# Redesigning an antibody Fv against PurS

The target is phosphoribosylformylglycinamidine synthase subunit PurS: MTAFTATVTVRLKRGVLDPEAETTQRSLERLGFDLNDLRSADVFELDLDADSAEDAAERAEEMAERLLANPTIHDYDIEVTDAE

The starting Fv, numbered sequentially along its heavy (H:) and light (L:) chains: VH: QVQLQESGPGLVKPSETLSLTCSVSGASDKKQASIWIRQPAGKGLEWIGRFLSPRVKLYNPSLRSRVTMSVDTSKNQFSLKLTSVTAADTAVYYCAREDNDYSEGDRKNYWGQGTLVTVSS VL: DIQMTQSPATLSASVGDRVSITCRASQSVDDHLAWYQQKPGKAPKLLIYKATGLESGVPSRFSGSGSGSEFTLTISSLQPDDFAIYYCQQLKYMPLTFGQGTKVEIK

Predicted starting complex, target first:
């Protein structure tokens, strides 16, 4: 077992309404910034022990499917790096 | 028998997007990974990425900002897109597939024949 | 990135010879190592997975050994079909790096 960092990025699916993002964009526009769109994401950095980077990615996928994301309304992506 | 064939344009202009498709014929009822590898002229092999599922895609960090892989299971195809190409992206591109049948203890690895993509004005 | 260093760079041998190619990783990759054969103008072919496992359809004259940071591909009796370039690849850490290759040629 070797330490890896798995980074899980969770976003709303395209086409899912995000009123908080719309409100945030409008606030930035009132402050004088020009934007065409605004989207946000949650990022989870998981430090875990695994046999390989692929094993770490599979474990992170399970955590995302069971808890970190709602697959109905979210997409997520996983990156894996060495913990060093 | 499983066979893989790369297809796509052989010539791409700098700054444009390189797009390749790998067509797979044969059995597909096993857990599988879809893989892209490239080999620049006079150089060794470079791993591009490994698609495990729609949500788990492992990319070479040096290419991650420019690379997208996708799978179309209904057509038995998987694809590679590489944006903002330069002459350094000129290479033979290989698609590969790894089948892993844990119930039988067999694993098999299959490669396409490769396709040369040249990035030039 | 894990550097994979192969030796020798070129190996001249005769049909029937026993030959060995060494692959060293810059840090331990446990048994997450594969060996490939590539002939001119053709795609690489997987020979060995998990350091020692023989891929289906690969002749038994090919064998892999080692673990951790040092690995060996051995061809017990070199055949005319075996003159090619051989690559190792580690699969433990991202990116999944290859060695620079070893060319096996006719003496």
């Amino acid at each position: 077992m070797t330490a890896f960092t798995a980074t899980v990025t969770v976003r709303l699916k395209r086409g899912v309404l995000d009123p908080e993002a719309e409100t945030t964009q409008r606030s930035l526009e009132r402050l004088g910034f020009d934007l065409n769109d605004l989207r946000s994401a949650d990022v989870f950095e998981l430090d875990l022990d695994a046999d390989s980077a692929e094993d770490a990615a599979e474990r992170a996928e399970e955590m995302a499917e069971r808890l970190l994301a709602n697959p109905t309304i979210h997409d997520y992506d996983i990156e894996v790096t060495d913990a060093e | 028998q499983v066979q893989l064939q790369e297809s796509g344009p052989g010539l791409v202009k700098p700054s444009e997007t390189l797009s390749l498709t790998c067509s797979v014929s044969g059995a597909s009822d096993k857990k599988q990974a879809s893989i892209w590898i490239r080999q620049p002229a006079g150089k060794g092999l470079e791993w591009i990425g490994r698609f495990l599922s729609p949500r788990v895609k492992l990319y070479n960090p040096s290419l991650r900002s420019r690379v997208t892989m996708s799978v179309d299971t209904s057509k038995n195809q998987f694809s590679l897109k590489l944006t903002s190409v330069t002459a350094a992206d000129t290479a033979v591109y290989y698609c590969a597939r790894e089948d892993n049948d844990y119930s039988e203890g067999d694993r098999k690895n299959y490669w396409g024949q490769g396709t040369l993509v040249t990035v030039s004005s | 990135d894990i550097q994979m260093t192969q030796s020798p760079a070129t190996l001249s041998a005769s049909v029937g010879d026993r030959v060995s190619i060494t692959c060293r990783a810059s840090q331990s990759v446990d048994d997450h190592l594969a060996w490939y054969q590539q002939k001119p103008g053709k795609a690489p072919k997987l020979l060995i997975y998990k350091a020692t496992g023989l891929e289906s359809g690969v002749p038994s004259r090919f064998s892999g050994s080692g673990s951790g940071s040092e690995f060996t591909l051995t061809i017990s009796s070199l055949q005319p079909d075996d003159f090619a370039i051989y690559y190792c690849q580690q699969l433990k850490y991202m990116p999944l790096t290859f060695g620079q290759g070893t060319k096996v040629e006719i003496k």

All structures and outcomes here are computed predictions, untested by experiment.

## Round 1: H:Leu58Gly

Replacing H:Leu58 in CDR-H2 with glycine ranks worse than the starting design, which remains the parent. The leucine rests against target Glu54, whereas the variant cannot be placed confidently on the target. Glycine removes the side chain and loosens the backbone, and either effect could be responsible.

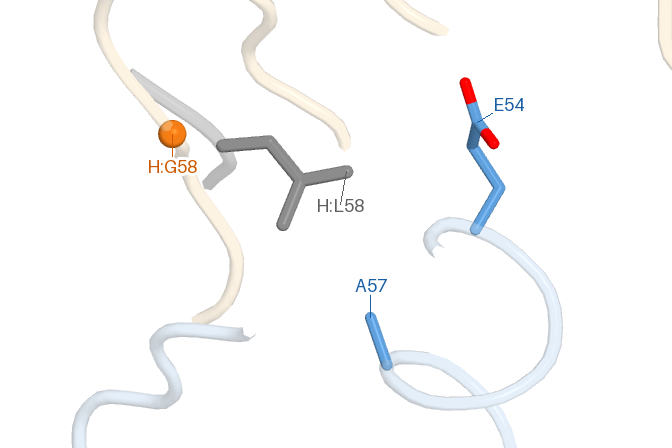
H:Leu58Gly near target Glu54 and Ala57, with the old side chain in gray, the new residue in orange and the target's residues in blue. The close-ups each come from a single predicted structure, whose polar contacts are dashed; the description keeps to bonds found in a majority of the models.

## Round 2: H:Ser53Ala

H:Ser53Ala, also in CDR-H2, leaves the ranking about the same and is not kept. Serine hydrogen-bonds to target Glu61, while alanine, which has no hydroxyl, only grazes it. This bond apparently contributes little, perhaps because water can satisfy the glutamate equally well.

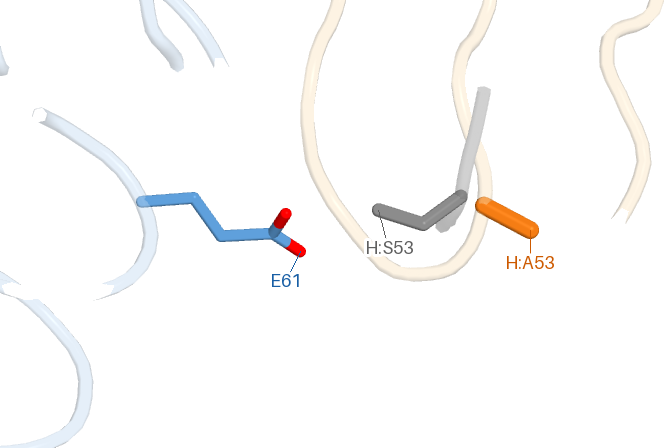
H:Ser53Ala beside target Glu61.

## Round 3: L:His32Tyr and L:Lys92Gly

Together, L:His32Tyr in CDR-L1 and L:Lys92Gly in CDR-L3 rank worse, so the parent stands. The histidine hydrogen-bonds to the backbone of target Asp51 and lies against Ser52. The lysine hydrogen-bonds to target Thr2, contacts Thr2 and Phe4, and pairs its backbone with that of Ala53. The variant's placement is uncertain, and neither replacement can be blamed individually.

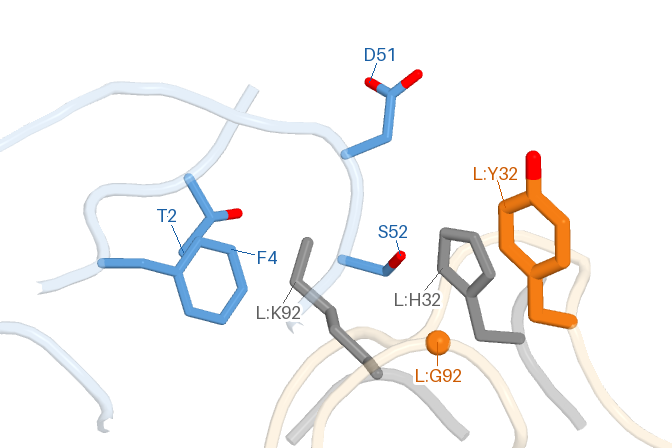
L:Lys92Gly and L:His32Tyr overlaid on the parent's pose, with target Thr2, Phe4, Asp51 and Ser52.

## Round 4: L:Leu96Phe

With L:Leu96Phe in CDR-L3, the design ranks better and becomes the parent. Leucine makes no consistent contact, but phenylalanine reaches Ala53 on a target helix. The larger ring plausibly fills space over alanine's small nonpolar side chain. Meanwhile, L:Met94 shifts from target Ala53 to Val80.

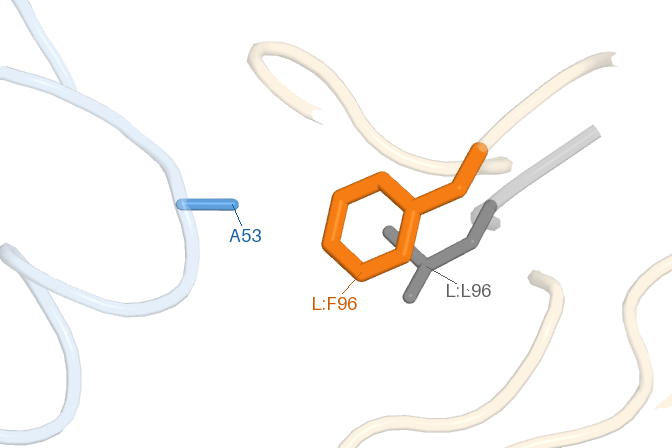
L:Leu96Phe beside target Ala53.

## Round 5: H:Arg55Ser, H:Val56Leu, H:Lys57Arg and H:Leu58Ala

Rewriting CDR-H2 with H:Arg55Ser, H:Val56Leu, H:Lys57Arg and H:Leu58Ala ranks far worse, and the set is dropped. In the parent, H:Arg55 forms a salt bridge with target Glu65, hydrogen-bonds to and leans on Tyr76, and pairs backbones with Ile78. H:Val56 contacts target Glu61, H:Lys57 brushes Ile78, and H:Leu58 meets Glu54. The variant has no reliable pose. Shortening the side chains at H:55 and H:58 is a plausible cause, although nothing is isolated here.

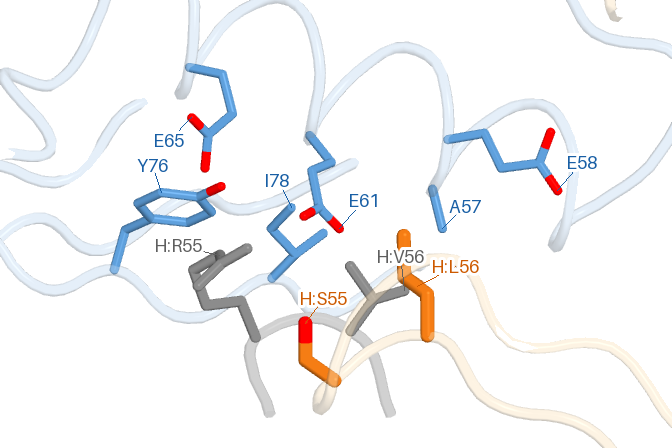
H:Arg55Ser and H:Val56Leu among target Glu61, Glu65, Tyr76 and Ile78.

## Round 6: H:Leu58Ile

H:Leu58Ile ranks far worse, and leucine stays. The parent's contact with target Glu54 gives way to an uncertain placement of the Fv. Isoleucine matches leucine in size and hydrophobicity but branches closer to the backbone, which suggests that shape matters at this position.

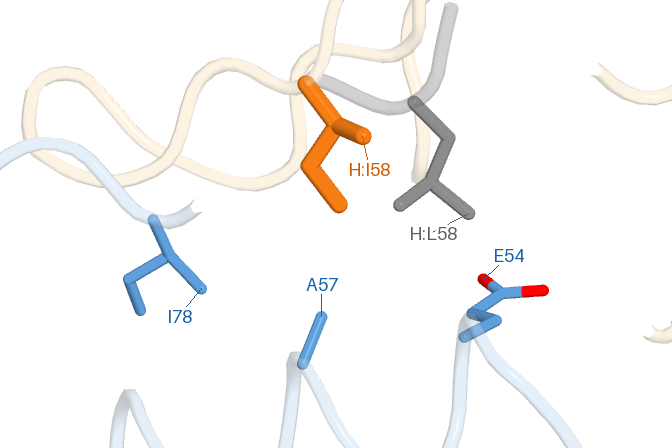
H:Leu58Ile with target Glu54, Ala57 and Ile78.

## Round 7: L:Met94Ile

The CDR-L3 replacement L:Met94Ile ranks better and is carried forward. Methionine lies against target Val80, whereas isoleucine joins L:Phe96 on target Ala53. A compact, less flexible hydrophobic side chain may fit this spot more neatly than a long one.

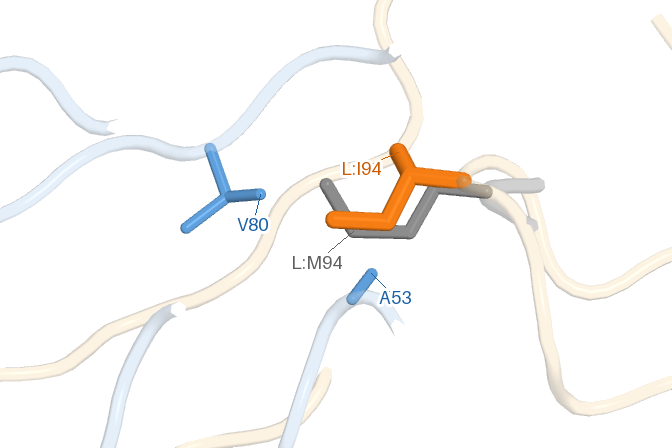
L:Met94Ile with target Ala53 and Val80.

## Round 8: H:Arg50Tyr and H:Arg55Trp

The CDR-H2 pair H:Arg50Tyr and H:Arg55Trp ranks far worse and is discarded. The parent's arginines form salt bridges with target Glu54 and Glu65, respectively, and the variant finds no dependable pose. Bulky neutral rings probably suit this acidic helix less well than flexible positive side chains, though each replacement's share is unknown.

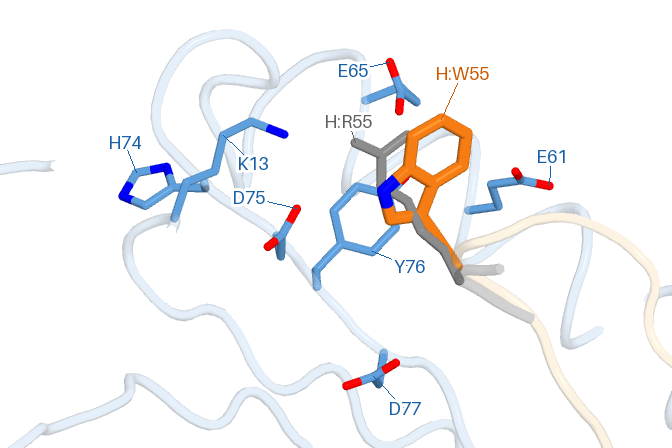
H:Arg55Trp among target Lys13, Glu61, Glu65 and Tyr76.

## Round 9: H:Arg50Glu, H:Ser53Tyr, H:Pro54Glu and L:Tyr93Arg

Combining H:Arg50Glu, H:Ser53Tyr and H:Pro54Glu in CDR-H2 with L:Tyr93Arg in CDR-L3 ranks worse, leaving the parent in place. H:Glu50 loses the salt bridge to target Glu54, H:Tyr53 leans on target Glu58, and H:Glu54 makes no lasting contact. L:Arg93 gains a salt bridge to target Asp82 and still meets Thr2, but gives up tyrosine's contact with Phe4. Added negative charge near an acidic surface, or the lost aromatic contact, may outweigh the gains.

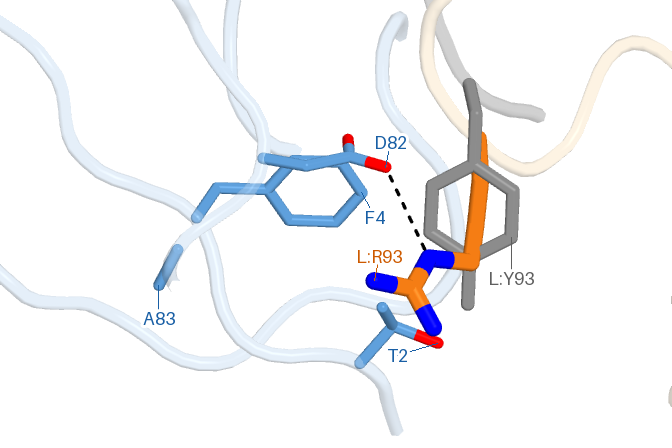
L:Tyr93Arg with target Thr2, Phe4, Asp82 and Ala83.

## Round 10: H:Ser53Asn

H:Ser53Asn ranks about level with the parent and is not adopted. Serine only skims target Glu61 in this parent, and asparagine forms a hydrogen bond to it. As in round 2, having that bond seems to make little difference.

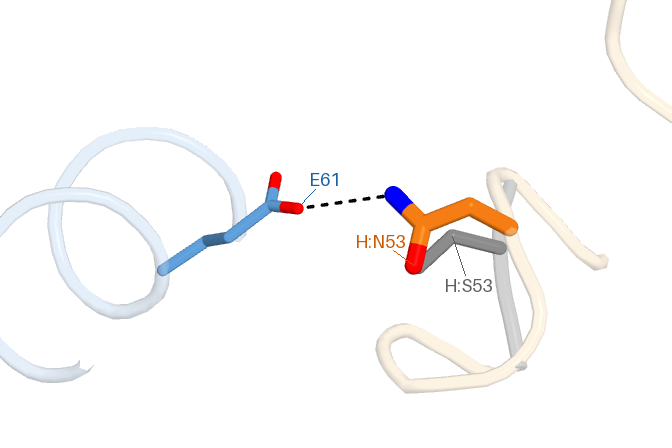
H:Ser53Asn beside target Glu61.

## Round 11: H:Arg50Ser, H:Leu52Phe, H:Arg55Lys and H:Leu58Gln

The ranking hardly moves with H:Arg50Ser, H:Leu52Phe, H:Arg55Lys and H:Leu58Gln, so the parent is retained. The arginines' salt bridges to target Glu54 and Glu65 disappear. However, H:Phe52 spreads beyond target Glu54 to Ala57 and Glu58, while H:Gln58 hydrogen-bonds to the backbone of target Ala53 and touches Val80. H:Lys31 also gains a salt bridge to target Glu61. Gains may offset losses, and in this combination neither H:Arg50 nor H:Leu58 is indispensable.

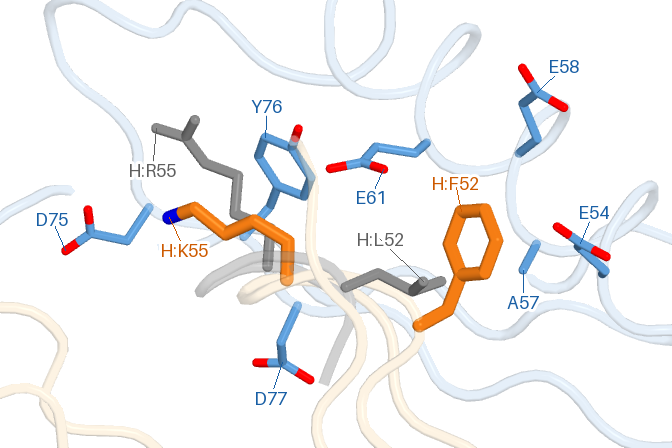
H:Arg55Lys and H:Leu52Phe with target Glu54, Ala57, Glu58 and Tyr76.

## Round 12: L:Tyr93Glu

L:Tyr93Glu ranks worse and is set aside. Tyrosine lies across Thr2, Phe4 and Asp82 on the target's strands. Glutamate stays against Thr2 and hydrogen-bonds to it, but loses Phe4 and brings its negative charge close to Asp82. Both repulsion and the missing ring are likely costs. The hydrogen bonds from L:His32 to target Asp51 and from L:Lys92 to target Thr2 also vanish.

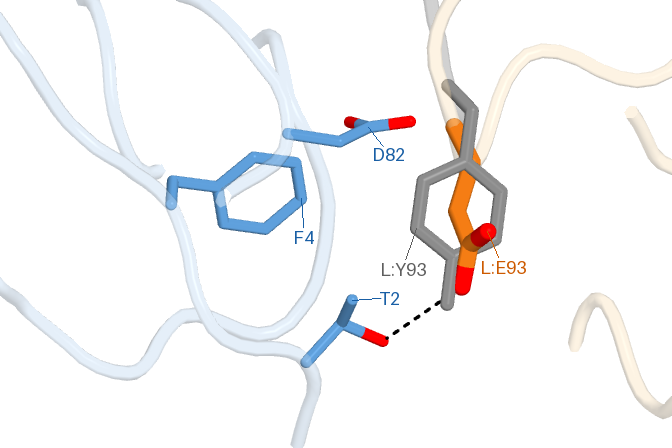
L:Tyr93Glu with target Thr2, Phe4 and Asp82.

## Round 13: H:Leu52Val and H:Pro54Lys

A variant carrying H:Leu52Val and H:Pro54Lys ranks better and takes over as parent. Valine keeps leucine's contact with target Glu54 and adds Glu58, while H:Leu58 now reaches target Ala57. Like the proline before it, H:Lys54 has no stable contact. The loop may sit more snugly on the helix, or the added positive charge may attract the acidic surface from a distance, but this round cannot separate the two.

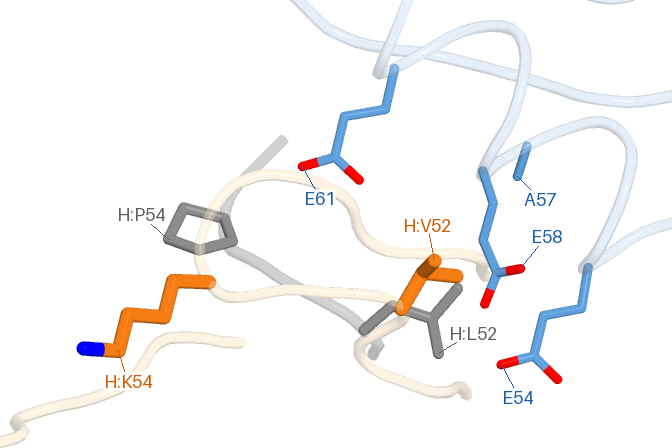
H:Leu52Val and H:Pro54Lys with target Glu54, Ala57, Glu58 and Glu61.

## Round 14: H:Asp106Glu

In CDR-H3, H:Asp106Glu roughly ties with the parent and is not kept. Neither residue engages the target consistently, and the charge is unchanged, so the interface has little reason to respond.

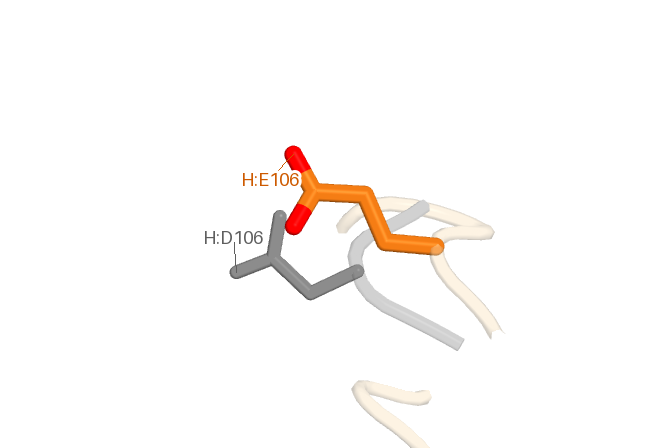
H:Asp106Glu, with no target residue near enough to show.

## Round 15: L:Leu91Gly

L:Leu91Gly in CDR-L3 ranks about the same, and the parent carries on. Leucine and glycine both make only glancing contact with target Ser52, suggesting that this side chain adds little to the interface.

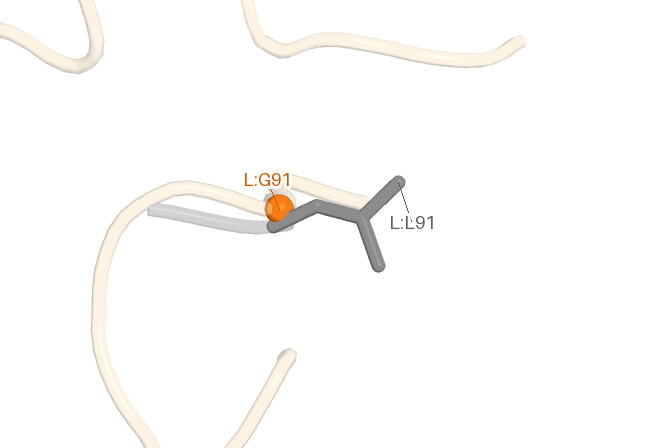
L:Leu91Gly, with no target residue close enough to appear.

## Round 16: H:Val56Met and L:Phe96Leu

Pairing H:Val56Met with L:Phe96Leu ranks far worse, and both are rejected. Valine spans target Glu61 on the helix and Ile78 on a strand, whereas methionine touches only the helix, at Ala57, Glu58 and Glu61. H:Val52 loses target Glu58 and H:Leu58 loses target Ala57, perhaps through crowding. Restoring L:Leu96 also removes the contact with target Ala53 gained in round 4, so methionine need not explain the whole drop.

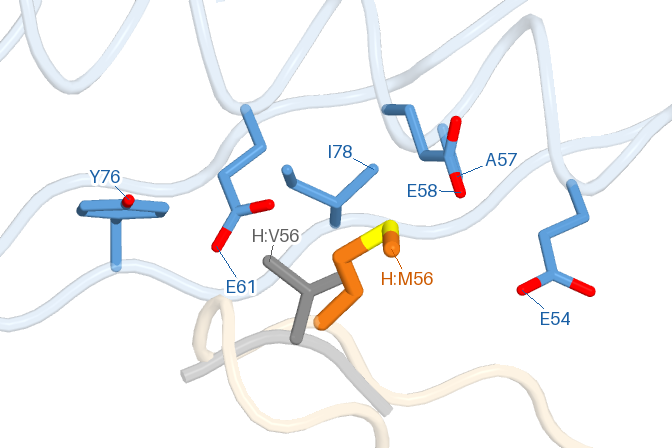
H:Val56Met among target Ala57, Glu58, Glu61 and Ile78.

## Round 17: H:Arg55Lys, H:Ser103Glu, L:His32Phe and L:Tyr93Phe

The combination of H:Arg55Lys, H:Ser103Glu, L:His32Phe and L:Tyr93Phe ranks better, and all four pass into the parent. H:Lys55 preserves the salt bridge to target Glu65 and the contact with Tyr76, without arginine's close approach to the positive Lys13. L:Phe32 still rests on target Asp51 and Ser52, though histidine's hydrogen bond is gone, and L:Lys92 gains contact with Ser52. L:Phe93 covers target Thr2, Phe4 and Asp82 as tyrosine does. Position H:103 in CDR-H3 has no regular partner before or after. Reduced repulsion is one possible explanation, but no single replacement can take the credit.

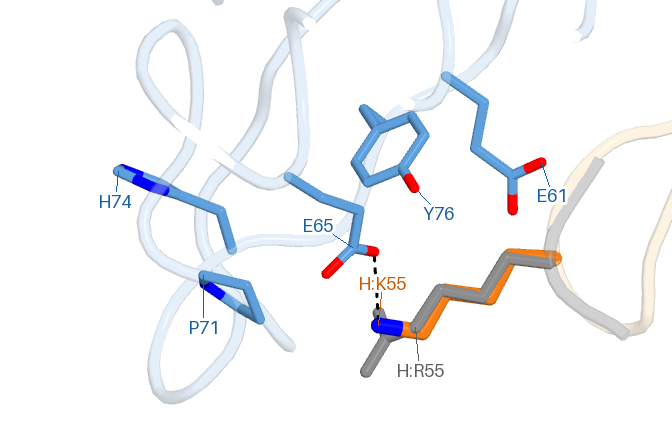
H:Arg55Lys with target Glu61, Glu65, Pro71, His74 and Tyr76.

## Round 18: H:Val56Ser

With H:Val56Ser the design ranks far worse, so valine stays. Serine remains against target Glu61 and even hydrogen-bonds to it, but no longer reaches Ile78. Methionine loses the same contact in round 16, which suggests that a nonpolar link between helix and strand matters more than an added hydrogen bond.

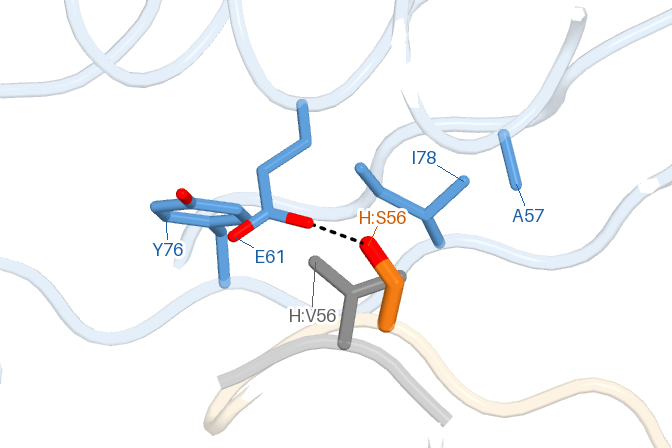
H:Val56Ser with target Ala57, Glu61, Tyr76 and Ile78.

## The resulting design

The best design overall is the parent established in round 17: VH: QVQLQESGPGLVKPSETLSLTCSVSGASDKKQASIWIRQPAGKGLEWIGRFVSKKVKLYNPSLRSRVTMSVDTSKNQFSLKLTSVTAADTAVYYCAREDNDYEEGDRKNYWGQGTLVTVSS VL: DIQMTQSPATLSASVGDRVSITCRASQSVDDFLAWYQQKPGKAPKLLIYKATGLESGVPSRFSGSGSGSEFTLTISSLQPDDFAIYYCQQLKFIPFTFGQGTKVEIK

It carries H:Leu52Val, H:Pro54Lys, H:Arg55Lys, H:Ser103Glu, L:His32Phe, L:Tyr93Phe, L:Met94Ile and L:Leu96Phe. It ranks far better than the starting Fv, and its interface is predicted with moderate confidence.

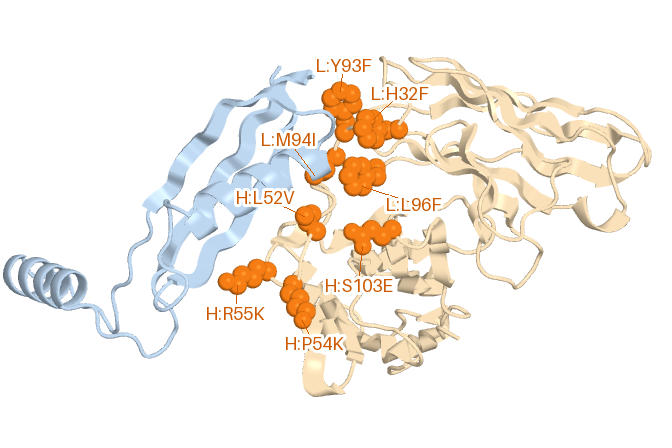
The final complex, with the target in pale blue, the Fv in pale orange and side chains that differ from the start as orange spheres.

## What this target wants from a binder

The predictions favor an interface carried mainly by CDR-H2 and CDR-L3, with positive charges facing the target's acidic helix. In the final design, H:Lys31, H:Arg50 and H:Lys55 pair with target Glu58, Glu54 and Glu65, respectively, although round 11 suggests that other contacts can stand in for some salt bridges.

Among those charges, they favor well-fitted nonpolar side chains: H:Val52 against the helix, H:Val56 spanning target Glu61 and Ile78, and H:Leu58 between target Ala57 and Val80. The clearest individual gains come from L:Phe96 and L:Ile94, both on target Ala53. An aromatic ring at L:93 suits target Thr2, Phe4 and Asp82, while L:Lys92 and L:Phe32 cover target Thr2 and the loop around Ser52.

The predictions argue against glycine or isoleucine at H:58, serine at H:56 and glutamate at L:93. Combinations that put aromatic rings at H:50 and H:55, or add acids to CDR-H2, also fare poorly. Extra hydrogen bonds to target Glu61 bring no evident reward, so preserving nonpolar fit and complementary charge appears to be the better route to higher predicted affinity.